Substitutions in a minibinder against a CENP-V/GFA domain-containing protein

The target was a CENP-V/GFA domain-containing protein, possibly a single domain of it.

Target sequence: MSLDNRPVFAGGCQCGAVRFRIEGALGHASICHCRMCQKAFGAFYAPLVNVGSAELAWTRREPNRFRSSNAALRGFCAECGTPLTYESLDGVSLAIGAFDDPSTIAPTIQFSAEGKLPYVDRLHDLPARTTDEEMVGNPELADIRSLQHPDHDTDAEGSRP

Starting binder sequence: QYSAEKYKKFSSYLFKRVENSTGENRKNYRELFIDNISAYIKAGKGEAIEFLKKALKKTKDEKMAKAIREILRKNQ

Folding the sequences together gives this model.
Amino acid sequence: MSLDNRPVFAGGCQCGAVRFRIEGALGHASICHCRMCQKAFGAFYAPLVNVGSAELAWTRREPNRFRSSNAALRGFCAECGTPLTYESLDGVSLAIGAFDDPSTIAPTIQFSAEGKLPYVDRLHDLPARTTDEEMVGNPELADIRSLQHPDHDTDAEGSRP
Amino acid sequence: QYSAEKYKKFSSYLFKRVENSTGENRKNYRELFIDNISAYIKAGKGEAIEFLKKALKKTKDEKMAKAIREILRKNQ
Repeated sequence: MSLDNRPVFAGGCQCGAVRFRIEGALGHASICHCRMCQKAFGAFYAPLVNVGSAELAWTRREPNRFRSSNAALRGFCAECGTPLTYESLDGVSLAIGAFDDPSTIAPTIQFSAEGKLPYVDRLHDLPARTTDEEMVGNPELADIRSLQHPDHDTDAEGSRP
Repeated sequence: QYSAEKYKKFSSYLFKRVENSTGENRKNYRELFIDNISAYIKAGKGEAIEFLKKALKKTKDEKMAKAIREILRKNQ
């Protein structure tokens, strides 16, 4: 009996216009603190996972790309802006937050550590509230509806509101 | 700093993307290919020249062909 037990991953942009499928083991997952990554993600740092030897396929539209440097292109969804890829000499990497289940893809190394914003090490010390705790004083939050694509594959007609 | 083999692998990837992309994506892949080739030449000129001669024979992109011919002319 021959079983294909290679892992399978899927994900895409927030709006669902760009989606991907990956078959096989992912490469390393990382956090990059460089300024280009901070700007590209609009965030403190960029969480990326290298595709490695796995097979990557775009199952809907491909991302649009822009030149991030003389050494790399960055892919994004032209409809909703989600950052998706980094393509360089080290291969293709994907934004961890674009996966349907990012909790299974933990970074194991940090790059460009000299660019780390000084408060990143203290984020766990910030006061934290859950959405339920926030709703005690802000009941209107219960009326907010997400317009994101669901965290699983759909056919082209089955995107959910 | 990177090995010639790594540059060959990335150059091959970029070449395929140029040939299989359209519009702005094709333009952006072509520009990165050209920049990457400058680094490839520094890492291993002989291997880079051999790669470019083969790529010139295969490319269907006129702008790519022009860029490769100019690089080859400058590096003999």

All structures and binding effects described here were computed rather than measured.

The first design substituted E to D at position 31, in the binder's second helix, and was predicted to be neutral. E31 had formed a salt bridge with the target's R67, whereas the shorter aspartate only rested against it. That bridge appeared dispensable, perhaps because the binder's D35 also paired with R67. The starting sequence remained the incumbent.

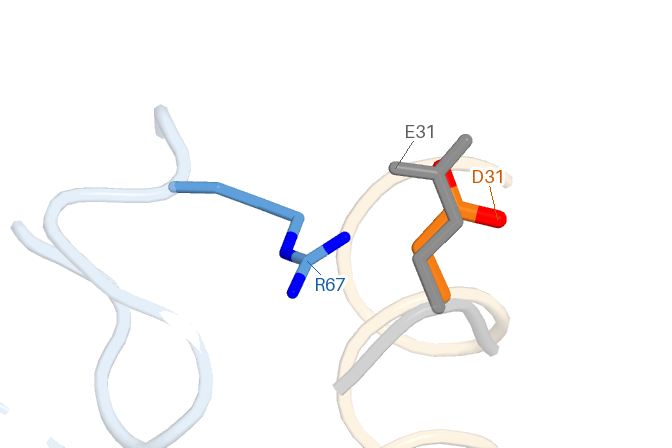
E to D at position 31 beside the target's R67, with the old side chain in gray, the new one in orange and target residues in blue. Each close-up shows one of several predicted models, with close polar atoms joined by dashes; the description keeps to bonds found in a majority of the models.

The next design combined Y to R at position 13, N to T at position 25 and N to Q at position 28. It was far inferior by the score and was dropped. The binder's Y13 had hydrogen-bonded to the target's E87 and lain against V92, while the asparagines had bonded to the target backbone, N25 at P63 and R65, and N28 at R65. The variant could not be placed reliably on the target, and no single substitution could be blamed.

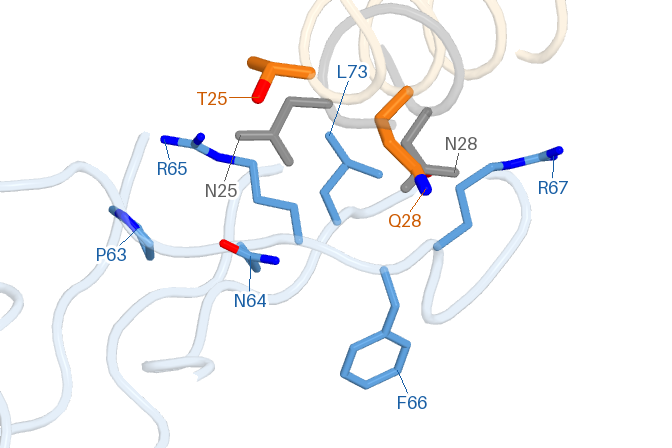
N to T at position 25 and N to Q at position 28, near the target's P63 to R67 and L73.

Substituting N to I at position 25 alone underperformed badly in silico, leaving no dependable binding mode. The binder's N25, early in the second helix, had reached the target backbone where a loop enters a strand. Isoleucine has no polar side-chain group with which to replace those hydrogen bonds.

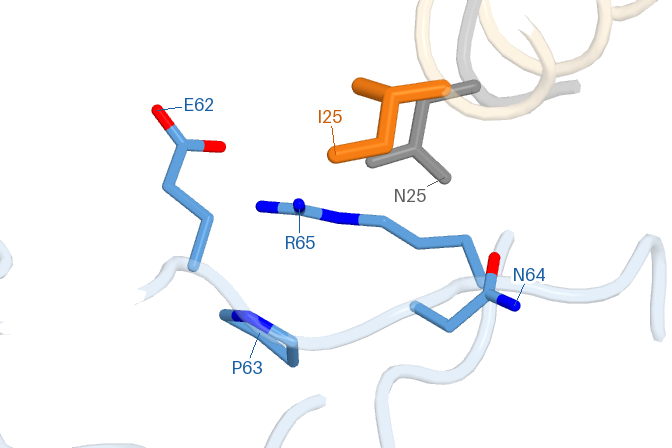
N to I at position 25, with the target's E62 to R65.

With N to G at position 25, predicted affinity was much lower and the binder's placement was uncertain. Glycine cannot crowd its neighbors, so bulk alone did not explain the isoleucine result. Loss of the amide was a likelier common cause, although glycine may also have loosened the helix.

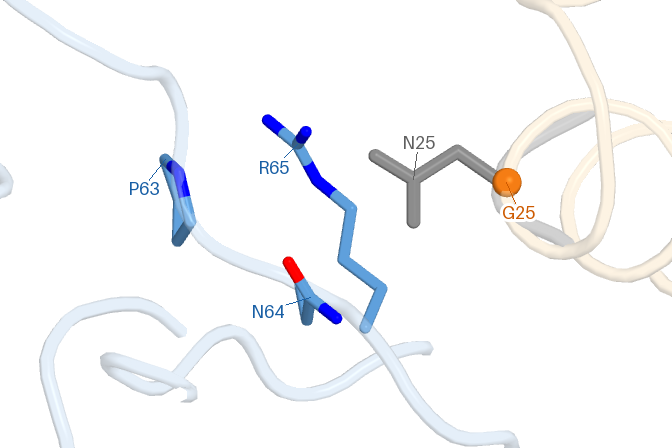
N to G at position 25, with the target's P63, N64 and R65.

The calculation strongly disfavored N to Y at position 25, again without yielding a credible complex. Tyrosine can form hydrogen bonds, but its hydroxyl sits beyond a large ring, probably too far out to meet the target backbone as asparagine had. The incumbent kept N25.

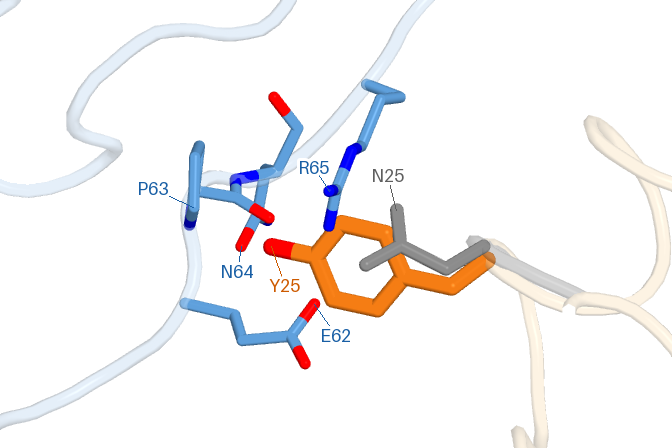
N to Y at position 25, laid onto the earlier design's pose beside the target's E62 to R65.

A turn further along the helix, N to Y at position 28 scored about level with the incumbent and was not adopted. The hydrogen bond to the backbone of the target's R65 gave way to ring packing across R65, F66, R67 and L73, while the binder's Y13 lost touch with the target's V92. The broader packing may have offset these losses.

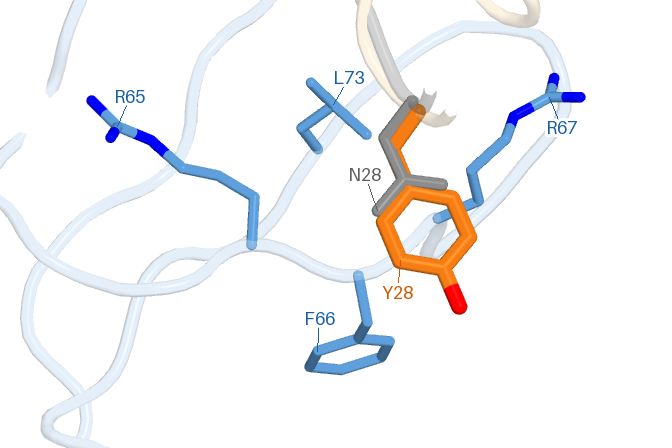
N to Y at position 28, over the target's R65, F66, R67 and L73.

Another design joined K to L at position 6, F to L at position 10 and N to Q at position 25. It was predicted to be highly deleterious and had no trustworthy docked structure. In the binder's first helix, K6 had formed a salt bridge with the target's D90 and touched L89, and F10 had covered S88 and L89. With N25 also altered, the individual effects could not be separated.

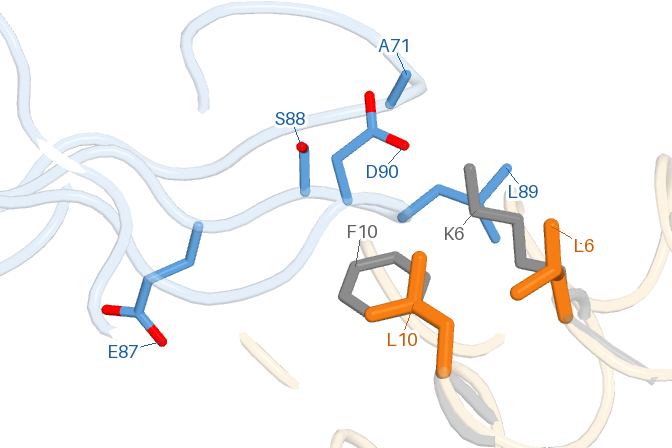
K to L at position 6 and F to L at position 10, laid onto the earlier design's pose near the target's E87 to D90.

Taken alone, F to L at position 10 was far inferior by the score, and its position on the target was unresolved. Leucine is hydrophobic too, so the target's S88 and L89 loop seemed to need the broad, flat face of the ring. This substitution could have been enough to account for the preceding result.

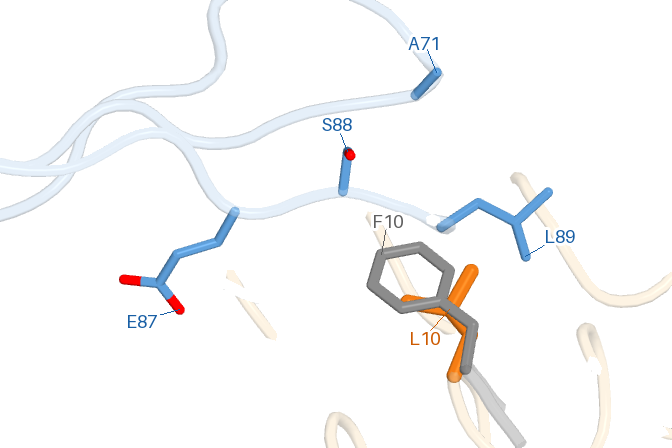
F to L at position 10, with the target's A71, E87, S88 and L89.

The combination of R to Q at position 17, S to H at position 21 and I to A at position 41 outperformed the starting sequence in silico and became the incumbent. The binder's R17 had paired with the target's E62 but also lay near the like-charged R65, and Q17 made no lasting contact with either. In the binder's loop, where S21 had been unengaged, H21 packed against E62 and hydrogen-bonded to it. Position 41 stayed off the interface, and the binder's N25 lost some packing against R65. Engaging E62 without repelling R65 was a plausible explanation, but none of these substitutions was tested alone.

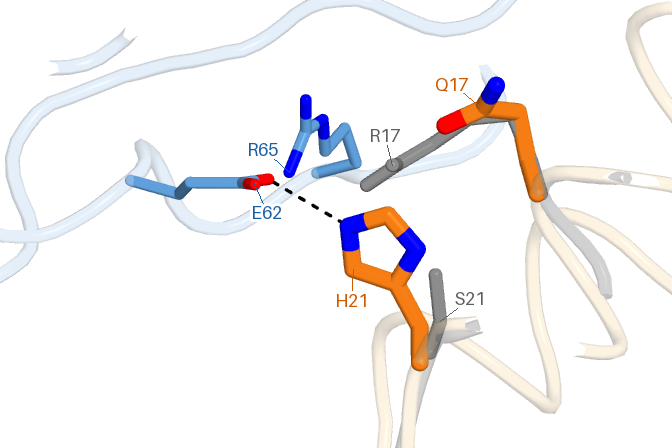
R to Q at position 17 and S to H at position 21, with the target's E62 and R65.

Predicted affinity was higher with L to E at position 32, which was carried forward. Leucine, in the second helix, had simply packed against the target's A71, A72 and L73. Glutamate kept that packing, extended it to N70, and added a salt bridge to R67 and hydrogen bonds to the backbone of A71 and A72. Elsewhere, the binder's F10 and Y13 gained packing against the target's E87, while N28 lost contact with L73. A site that had looked hydrophobic apparently suited a carboxylate able to meet both backbone amides and a positive charge.

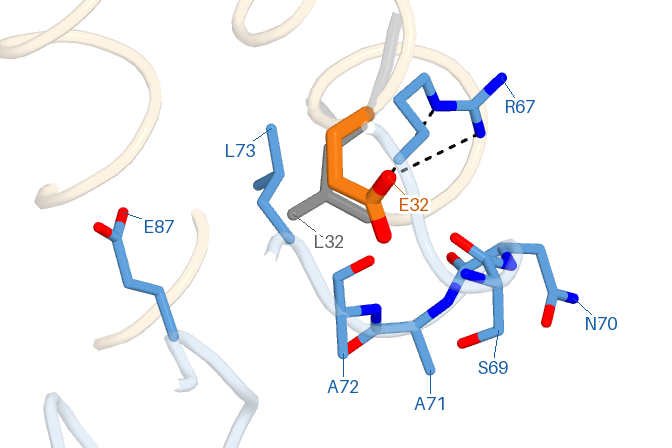
L to E at position 32, with the target's R67, S69 to L73 and E87.

Substituting E to R at position 32 was heavily disfavored by the calculation, and no convincing complex emerged. Arginine would bring a positive charge near the target's R67 and could not accept hydrogen bonds as the carboxylate had. The incumbent kept E32.

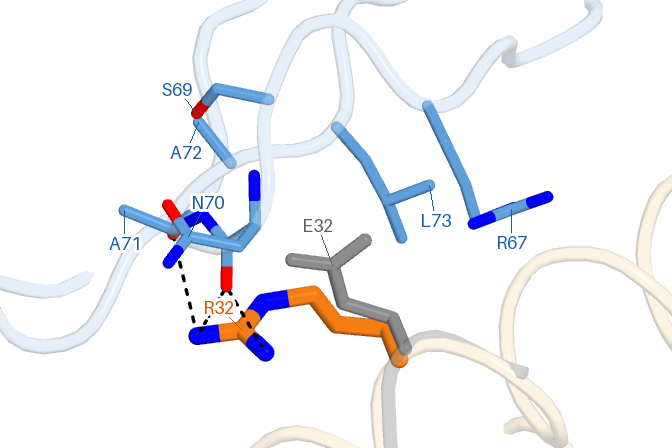
E to R at position 32, with the target's R67 and S69 to L73.

The design with N to T at position 25 underperformed the incumbent in silico and was set aside. Threonine only grazed the target's N64 and R65, without the backbone hydrogen bonds to P63 and R65. Being small and polar was apparently insufficient, and the reach and geometry of asparagine's amide seemed to matter.

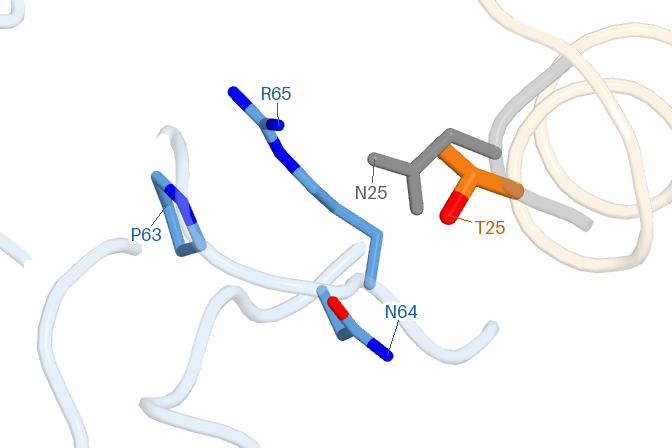
N to T at position 25, with the target's P63, N64 and R65.

For E to Y at position 32, predicted affinity was far lower. Tyrosine still covered the target's N70 to L73 and bonded to the backbone of A71, but lost the bond to A72 and the salt bridge to R67. The binder's F10 and Y13 also lost packing against the target's E87, and Y13 against V92, suggesting that the ring disturbed the seating of the first helix.

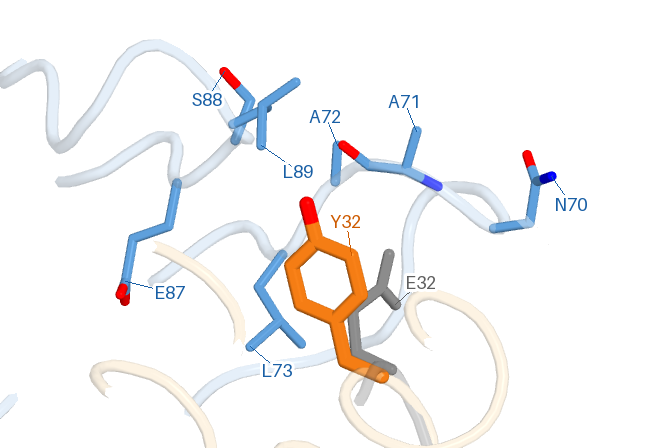
E to Y at position 32, with the target's N70 to L73 and E87 to L89.

Tried again on the newer incumbent, E to D at position 31 left the score essentially unchanged. As before, aspartate touched the target's R67 without a salt bridge, consistent with the binder's E32 and D35 already satisfying that charge. E31 stayed.

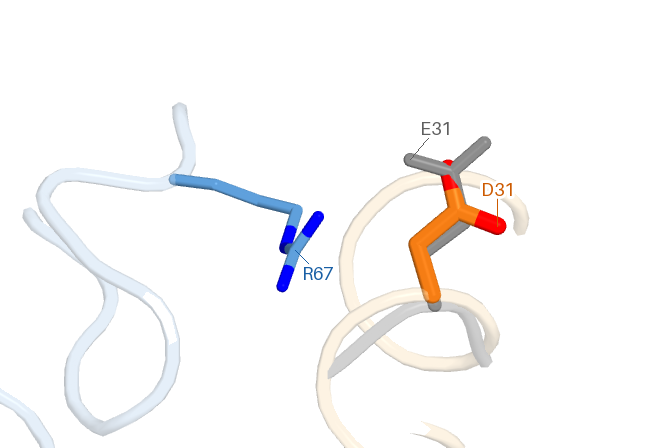
E to D at position 31, beside the target's R67.

Substituting N to V at position 36, in the second helix, was predicted to be beneficial and produced a new incumbent. Asparagine had only brushed the target's N70 and L89, and valine made similarly marginal contact with N70 and A71. These contacts did not explain the gain.

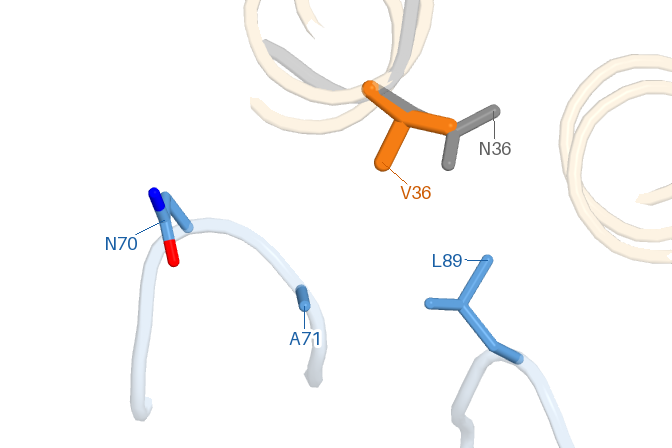
N to V at position 36, with the target's N70, A71 and L89.

A design carrying E to T at position 24, E to L at position 32 and I to S at position 37 was far inferior by the score and was discarded. The binder's T24 scarcely reached the target's R65, where E24 had made no stable contact, and position 37 remained off the interface. Leucine at position 32 packed against the target's N70 to L73 but gave up the salt bridge and backbone hydrogen bonds. That loss fitted the earlier results there, though the other substitutions may have contributed.

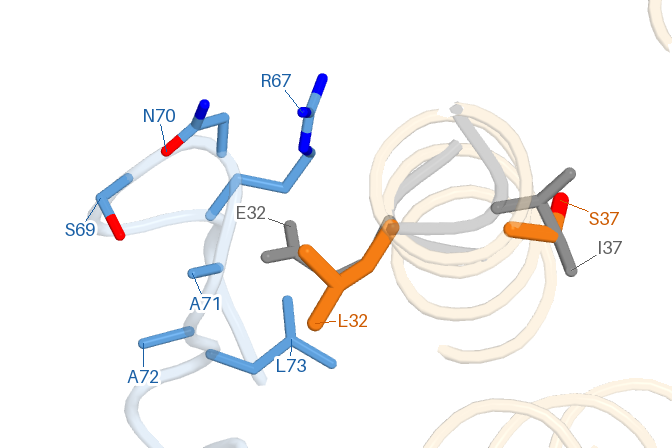
E to L at position 32 and I to S at position 37, with the target's R67 and S69 to L73.

The substitution K to E at position 58, in the binder's third helix, was predicted to be neutral and was not kept. Neither residue made sustained contact with the target, which probably explained why reversing the charge mattered so little.

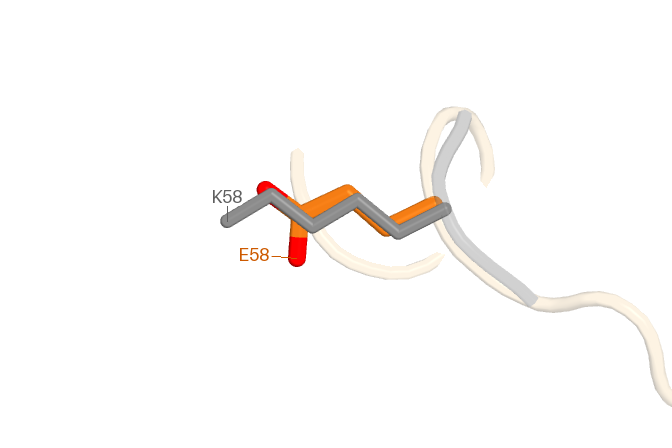
K to E at position 58, with no target residue close enough to be drawn.

The best design overall carried R to Q at position 17, S to H at position 21, L to E at position 32, N to V at position 36 and I to A at position 41. It was far superior to the start by the score, and its interface was modelled with confidence.

Final binder sequence: QYSAEKYKKFSSYLFKQVENHTGENRKNYREEFIDVISAYAKAGKGEAIEFLKKALKKTKDEKMAKAIREILRKNQ

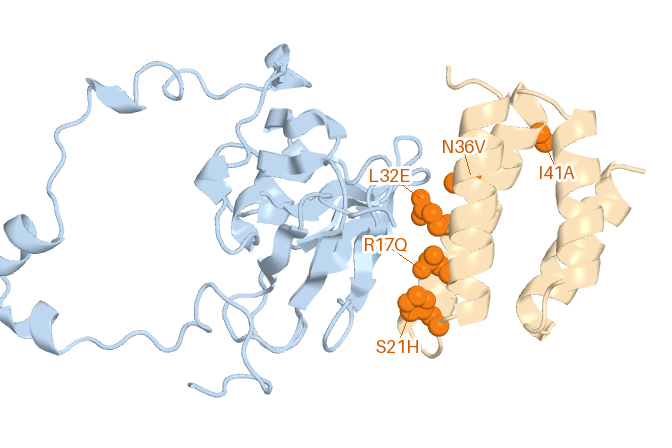
The whole final complex, with the target in pale blue, the binder in pale orange and the side chains that differ from the start as orange spheres.

For this target, the predictions favored asparagine at binder position 25 to bond with the backbone of the target's P63 and R65, glutamate at 32 to meet R67 and the backbone of A71 and A72, and phenylalanine at 10 to cover the loop around S88 and L89. They also favored valine at 36, for unclear reasons, and Q17, H21 and A41 as a group, with H21 engaging the target's E62.

The modelled interface further rested on binder residues never varied alone: K6 paired with the target's D90, Y7 lay against L89, Y13 and Y29 hydrogen-bonded to E87, Y29 also bonded to R65, and D35 paired with R67. The binder tolerated tyrosine at 28, aspartate at 31 and glutamate at 58 without predicted gain. The calculations argued against replacing N25, reducing F10 to leucine, or putting a positive, aromatic or purely hydrophobic side chain in place of E32.